Shaping a nanobody against a bacterial dCTP deaminase

The target was dCTP deaminase from a Planctomycetota bacterium, an enzyme of the kind that converts dCTP to dUTP. The sequence used may represent just one domain of the protein.

Target sequence: MILSKEQILEELESGRLLIDPFDPSLVGAASVDLTVSRYFRRLSLHGGPIDVRQEADYRDYSELVEVAEDGCIEVNPRETILGITREQVGLPDNLCGWFEGRSRFARLGLLVHISAGFMQPGTRNNQVLEISNMAPRPLRLFPGTPLCQFIFQRTAGNTRHQGRYTRQTIDDFRGTSAGPAKT

The binder was a nanobody of 126 residues, with three binding loops called CDR1, CDR2 and CDR3. Numbering runs sequentially along each chain and follows no antibody scheme.

Starting nanobody: QVQLVESGGGLVQAGGSLRLSCAVSGRDLSNYSMGWFRQAPGKEREFVATIGWLLGKTLYADSVKGRFTISRDTAKNMVFLQMNSLKIEDTALYYCAVLRRLTTYGKSSAEAYDYWGQGTQVTVSS

Predicted starting complex, target first:
Amino acid sequence: MILSKEQILEELESGRLLIDPFDPSLVGAASVDLTVSRYFRRLSLHGGPIDVRQEADYRDYSELVEVAEDGCIEVNPRETILGITREQVGLPDNLCGWFEGRSRFARLGLLVHISAGFMQPGTRNNQVLEISNMAPRPLRLFPGTPLCQFIFQRTAGNTRHQGRYTRQTIDDFRGTSAGPAKT
Amino acid sequence: QVQLVESGGGLVQAGGSLRLSCAVSGRDLSNYSMGWFRQAPGKEREFVATIGWLLGKTLYADSVKGRFTISRDTAKNMVFLQMNSLKIEDTALYYCAVLRRLTTYGKSSAEAYDYWGQGTQVTVSS
Repeated sequence: MILSKEQILEELESGRLLIDPFDPSLVGAASVDLTVSRYFRRLSLHGGPIDVRQEADYRDYSELVEVAEDGCIEVNPRETILGITREQVGLPDNLCGWFEGRSRFARLGLLVHISAGFMQPGTRNNQVLEISNMAPRPLRLFPGTPLCQFIFQRTAGNTRHQGRYTRQTIDDFRGTSAGPAKT
Repeated sequence: QVQLVESGGGLVQAGGSLRLSCAVSGRDLSNYSMGWFRQAPGKEREFVATIGWLLGKTLYADSVKGRFTISRDTAKNMVFLQMNSLKIEDTALYYCAVLRRLTTYGKSSAEAYDYWGQGTQVTVSS
């Protein structure tokens, strides 16, 4: 079952669900809006083909772009960049999550994920966004904008995921495949 | 950083009433729940009551049900404990606390809380 607003707040108040930072005004009828941080990555244009193998790491094929809190980043038509949410989301063993775009922004030609919108139970991370501009004009993204919404669904039983990005933070996103950013 | 300051303790006769206050300072606590615990000399810290910050849902220890009422004022970042029909057994140091942001412990467990005040003394005399 997908959680309604009251059920989302119940999970938060019980301490089973983490959203940090948490802004109650971002809670919708059955979702929570998540905001983009000031940290982005542009996909690298140099080098040969990328081998899509199990060990591939997006940080090896992209370059960090840090935007001032009152600044923006332009996403060119047909460009895909990466962003990361300000909010860390932590799921208990009986909740999974889905993130989707918001219609307000999707109608401008903005995608916020390519195909990996599912968050496994037991995951505690900041969400990496695969931001694509399908419009014919550049789009400007501003840190703090609630670009996506997150939907919570109960699993039929309890389970916990153990994977590469289950604990990924903003510092990991800012870092290299060898480790998180320092300072 | 989050800081908790309890007040309103004191000496009261059995059958009397007191109202405890907990002022929360620092940043906005759109966090999860606030609780009251108490500790009598030589005893472990005991759950008294908890209240959900956003929904206002309450839970009470059996020993205080019907006598104590927890409430909150989200605009002032305050939590209150109205204690009526006080008994000698209610004598303790009373703490307010903030629920952890990820816990497998229930709300009645002290381990579920990660910020604590210094406490306010309540003494009930016969």

The site began with a helix near the target's N terminus, where acidic E6, E10 and E13 lay among L9, L12 and S14. It continued through a loop, G15 to L17, into a strand, L18 to D20, followed by F22. Strand residues G90, L91 and R124 lay nearby. In the starting design, CDR2 faced the helix, while CDR3 reached over the loop and strand.

All the structures and outcomes here came from computational prediction, and none was measured in an experiment. Each variant was built on the best design so far, called the reference, and compared with it.

The first variant made the substitution L102F in CDR3, and the predicted effect was positive. The leucine had rested against the target's L18 and R124. Phenylalanine kept those contacts, reached R16, G90 and L91 as well, and formed a backbone hydrogen bond with G15. A broad ring can cover both leucines and the flanks of arginine side chains, which probably suited this patch. The variant became the reference.

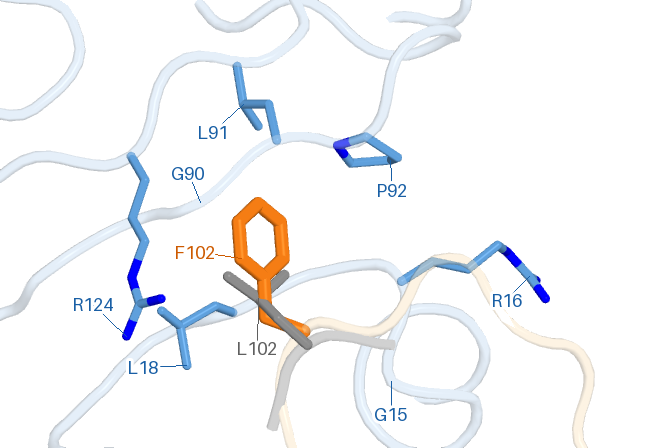
Close-up of L102F with the old side chain in gray, the new one in orange and target residues, including R16, L18, G90, L91 and R124, in blue. The close-ups each come from a single predicted structure, whose polar contacts are dashed; the description keeps to bonds found in a majority of the models.

Y32F, S33N, L55N and R100N came together, with a strongly negative predicted effect. No reliable binding pose emerged. In the reference, the binder's L55 had lain across E6, L9, E10 and E13 of the helix, and S33 had hydrogen-bonded to the E13 backbone. Y32 and R100 only grazed the target. Putting polar asparagine in place of a well-packed leucine was a plausible cause, but no single substitution could be blamed.

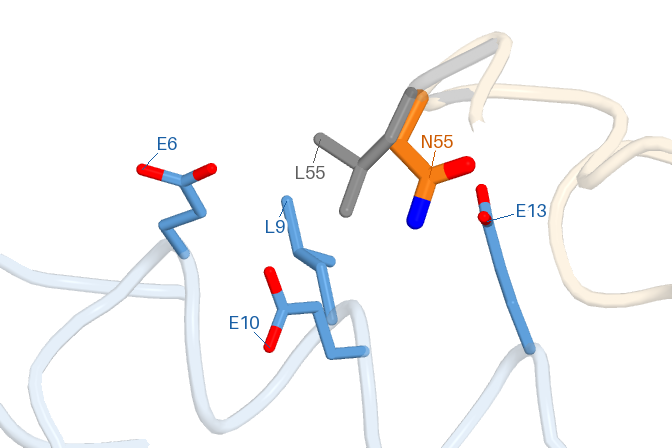
L55N, laid onto the earlier design's pose, with target residues E6, L9, E10 and E13.

For L54T, K57T, L99I and R100Y, the predicted effect was also strongly negative, again without a dependable pose. The binder's L54 had touched the target's F22, K57 had formed salt bridges with E6 and E10, and L99 had leaned on S14. The threonines shortened a hydrophobic side chain and removed a positive charge beside an acidic helix. Either might have mattered, as might the CDR3 changes.

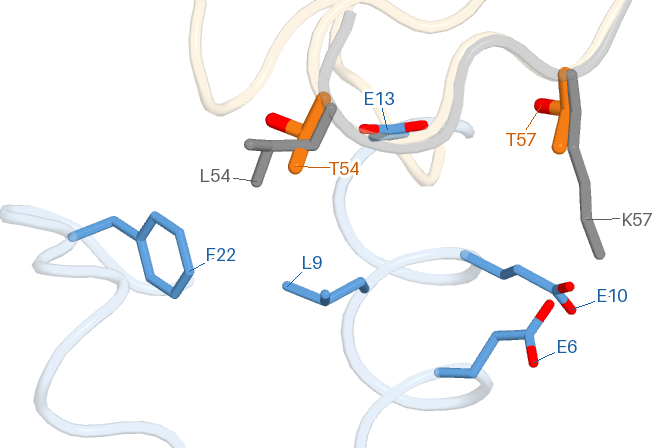
K57T and L54T, laid onto the earlier design's pose, with target residues E6, L9, E10, E13 and F22.

G52H, in CDR2, had a large negative predicted effect on its own. The glycine had just brushed the target's E13, and with histidine the complex could not be modelled with confidence. Glycine takes little room and permits backbone shapes that other residues resist. The loop may have needed either property to fit around E13.

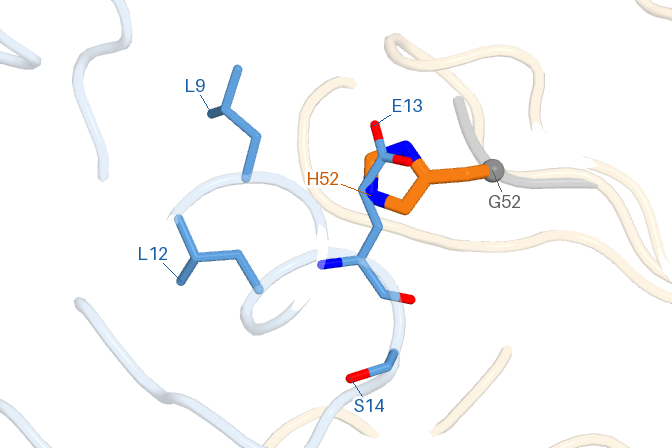
G52H, laid onto the earlier design's pose, with target residues L9, L12, E13 and S14.

K57E reversed a charge in CDR2, and its predicted effect was neutral. The salt bridges with E6 and E10 gave way to a glutamate close to the like charges of E10 and E13. However, E57 packed against E13 and made a backbone hydrogen bond to it, while the binder's W53 gained contacts with L12 and E13. CDR3 lost some hold on S14 and G15. The gains may have offset the losses, and the reference kept its lysine.

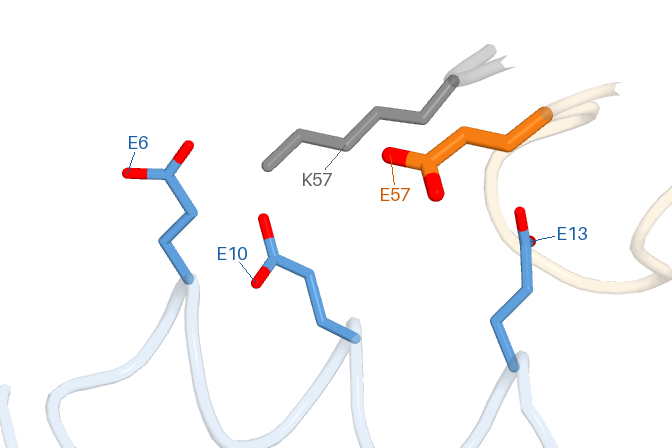
K57E with target residues E6, E10 and E13.

The combination of L55F, L99K, R100T and R101H gave a sharply negative predicted effect and no trustworthy pose. It altered the leucines lying against the helix and removed the binder's R101, which had packed on the target's L18 and paired with D20. Histidine is shorter and mostly uncharged, so it would be a poor stand-in for that salt bridge, though its share of the result was unknown.

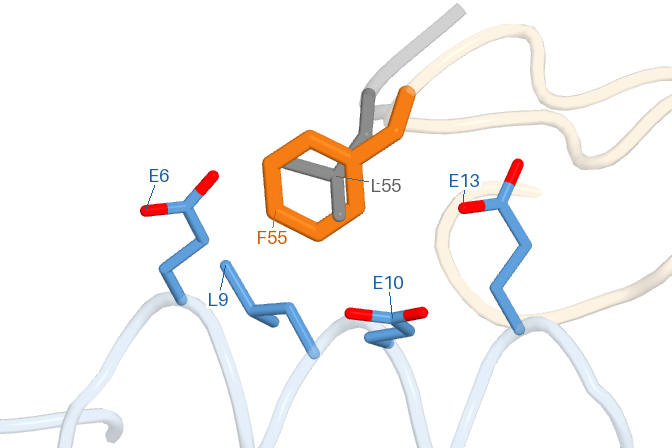
L55F with target residues E6, L9, E10 and E13.

With N31I, in CDR1, the predicted effect was positive. The asparagine had touched the target's F22, yet the isoleucine made no lasting contact. Elsewhere, the binder's W53 gained a backbone hydrogen bond to E13 and L54 settled against L12 and E13, while R101 left L18 and F102 lost its bond to G15. The benefit may have been indirect, through a closer seating of CDR2 on the helix. N31I joined L102F in the reference.

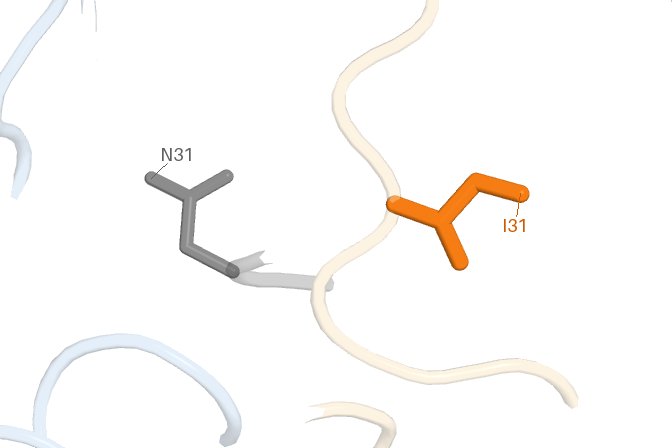
Close-up of N31I, with the old binder laid onto the new pose and no target residue near enough to draw.

Next came K107R in CDR3, whose predicted effect was strongly negative. Arginine kept both the positive charge and the lysine's contact with the target's S14. The visible loss lay elsewhere, in the salt bridge from the binder's R101 to D20. The larger side chain may have nudged CDR3 in this background, but the local contacts did not explain so large a drop.

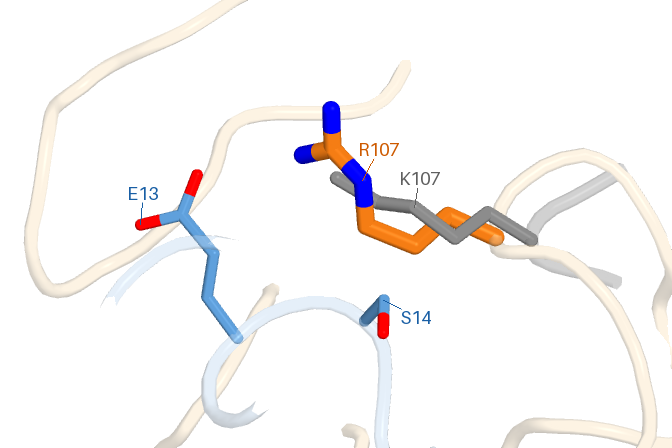
K107R with target residues E13 and S14.

F102L restored the original leucine, and the predicted effect was heavily negative. Leucine touched the target's R16, L17 and L18 but did not reach G90, L91 or R124. The salt bridges from K57 to E6 and from R101 to D20 also disappeared. Having fared better in both directions of the swap, the ring appeared to steady the interface by spanning the patch.

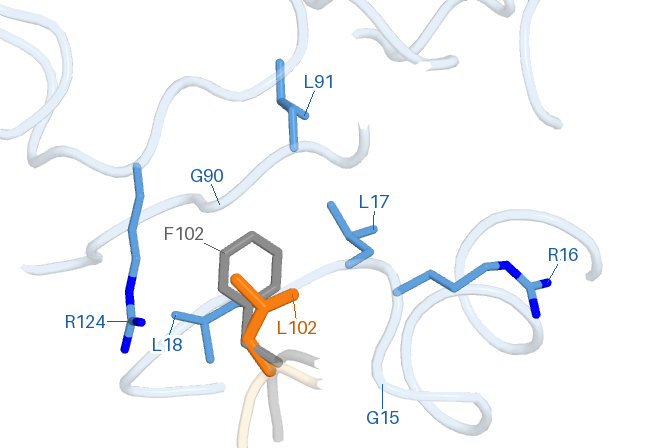
F102L with target residues R16, L17, L18, G90, L91 and R124.

R101P produced a negative predicted effect. Proline gave up the salt bridge with the target's D20 and packed on L18 instead, and the neighboring F102 regained its backbone bond with G15. Those gains apparently did not make up for the lost charge pair or for the constraint that proline places on a loop. Arginine stayed.

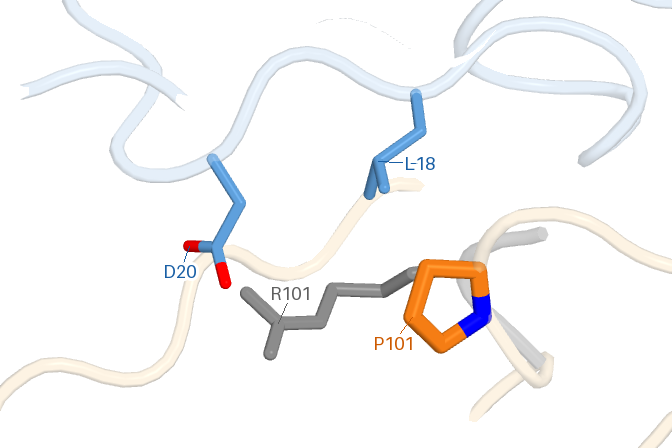
R101P with target residues L18 and D20.

T104S removed a methyl group from CDR3, and the predicted effect was strongly negative. Neither threonine nor serine made steady contact with the target, although the binder's W53 lost its backbone hydrogen bond to E13. An influence on loop shape was possible, but the contacts left the size of the effect unexplained.

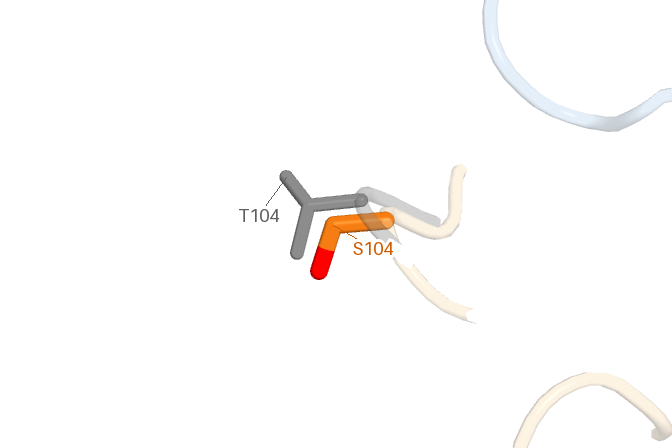
Close-up of T104S, with no target residue near enough to draw.

L55F was then tried alone, with a large negative predicted effect. Leucine had packed across the target's E6, L9, E10 and E13. Phenylalanine kept the backbone bond to E13 but packed only on E6, and the binder's K57 lost its salt bridge to that glutamate. The rigid ring seemed to fit among its neighbors less well than the smaller, branched leucine.

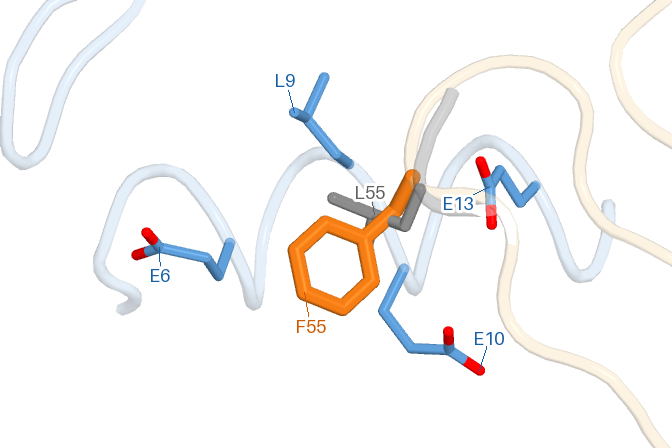
L55F with target residues E6, L9, E10 and E13.

For R101F, the predicted effect was strongly negative. The arginine had paired with the target's D20, and its replacement left no credible pose. Like proline, phenylalanine offered the aspartate no charge. Its bulk may have been a further burden, which would account for its faring worse than proline.

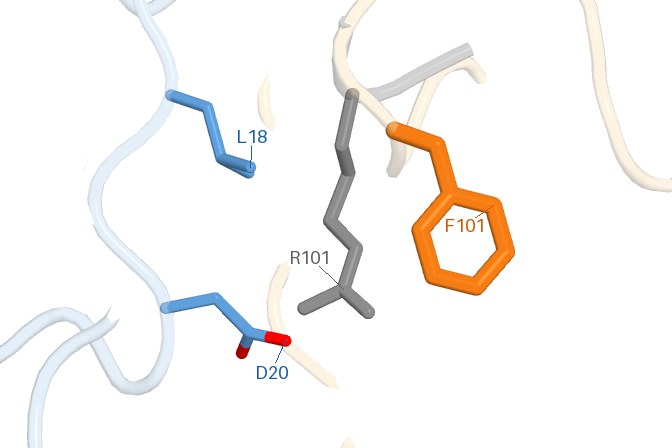
R101F with target residues L18 and D20.

Together, L55I, L99Y, R101T and K107N had a strongly negative predicted effect, and the binder could not be placed reliably. The set reshaped the side chain lying across the target's helix, changed both residues resting on S14, and removed the partner of D20. Losing R101 had already been costly alone, but the contributions here could not be separated.

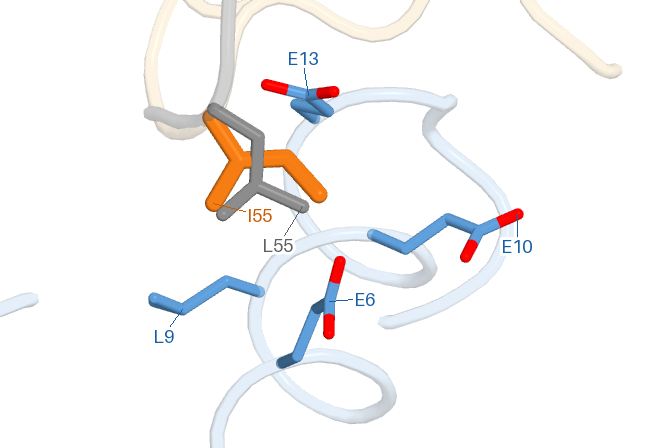
L55I with target residues E6, L9, E10 and E13.

Another variant combined Y32L, L99Q, F102S and T103Q. Its predicted effect was severely negative, with no convincing pose. In this reference, the binder's Y32 packed on L12 and E13 and hydrogen-bonded to the I19 backbone, L99 touched S14, and T103 lay against G15 with a backbone bond. Serine could hardly cover the patch that F102 had spanned, making it a likely contributor, though this was not isolated.

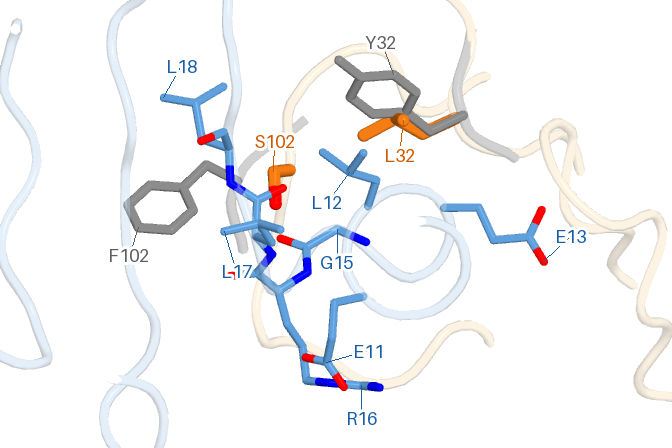
F102S and Y32L, laid onto the earlier design's pose, with target residues including L12, E13, G15, R16 and L18.

G52S added a small side chain to CDR2, and the predicted effect was strongly negative. As with histidine, the glycine's light touch on the target's E13 gave way to an unreliable pose. That even serine fared so poorly suggested very little room here, or a backbone shape that called for glycine.

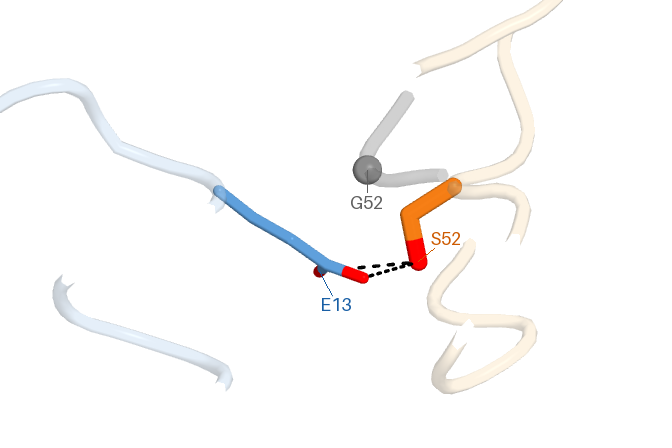
G52S with target residue E13.

W53Y, T104S, K107R and A110P were made together, and the predicted effect was positive. Tyrosine kept the tryptophan's backbone bond to the target's E13 and also packed against it, while the binder's G56 gained a backbone bond to the same residue. R107 stayed on S14, S104 and P110 made no steady contact, and Y32 lost its hold on L12, E13 and I19.

The smaller ring may have let CDR2 close around E13, and proline may have stiffened CDR3, but neither was tested alone. T104S and K107R had each been strongly negative singly, so their effects seemed to depend on the surrounding sequence. All four substitutions entered the reference.

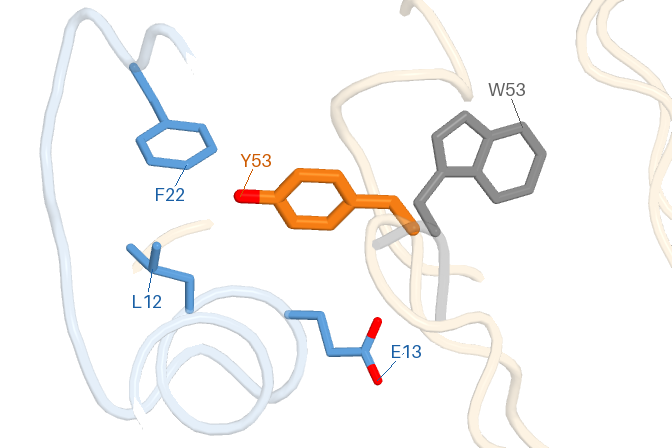
W53Y with target residues L12, E13 and F22.

L55F was repeated on this new reference, where its predicted effect was strongly negative. This time the ring kept the leucine's contacts with the target's L9, E10 and E13 and added E6. However, the binder's L54 lost L12 and F22, and K57 again lost its salt bridge with E6. In both backgrounds, the ring appeared to be accommodated at its neighbors' expense.

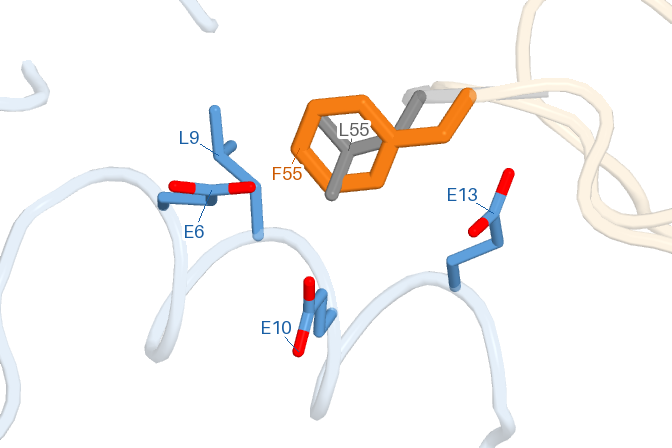
L55F with target residues E6, L9, E10 and E13.

The best design overall therefore carried N31I, W53Y, L102F, T104S, K107R and A110P. Its predicted improvement over the start was large, though its modelled interface was only moderately confident.

Final nanobody: QVQLVESGGGLVQAGGSLRLSCAVSGRDLSIYSMGWFRQAPGKEREFVATIGYLLGKTLYADSVKGRFTISRDTAKNMVFLQMNSLKIEDTALYYCAVLRRFTSYGRSSPEAYDYWGQGTQVTVSS

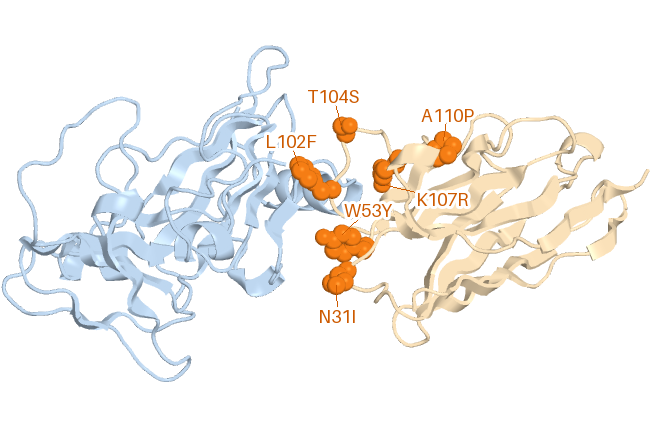
The whole final complex, with the target in pale blue, the binder in pale orange and side chains that differ from the start as orange spheres.

The predictions favored a binder that wrapped CDR2 around the target's E13. In the final model, binder residues 53 through 57 all made backbone hydrogen bonds to that glutamate, and S33 bonded to its backbone. The favored arrangement had glycine at 52, tyrosine at 53 as part of a combined change, and leucines at 54 and 55 to cover L9, L12, F22 and the flanks of the glutamates. K57 paired with E6 and E10, although reversing its charge was tolerated. In CDR1, isoleucine was preferred to asparagine at 31 without steady contact of its own.

In CDR3, the predictions favored an aromatic ring at 102 to span the target's R16, L17, L18, G90, L91 and R124, with T103 against G15, and L99 and R107 on S14. Arginine was preferred at 101, even though its salt bridge with D20 was not among the final contacts. They argued against adding a side chain at 52, putting phenylalanine at 55, shrinking 102, replacing the arginine at 101, or making T104S or K107R without the substitutions that accompanied them.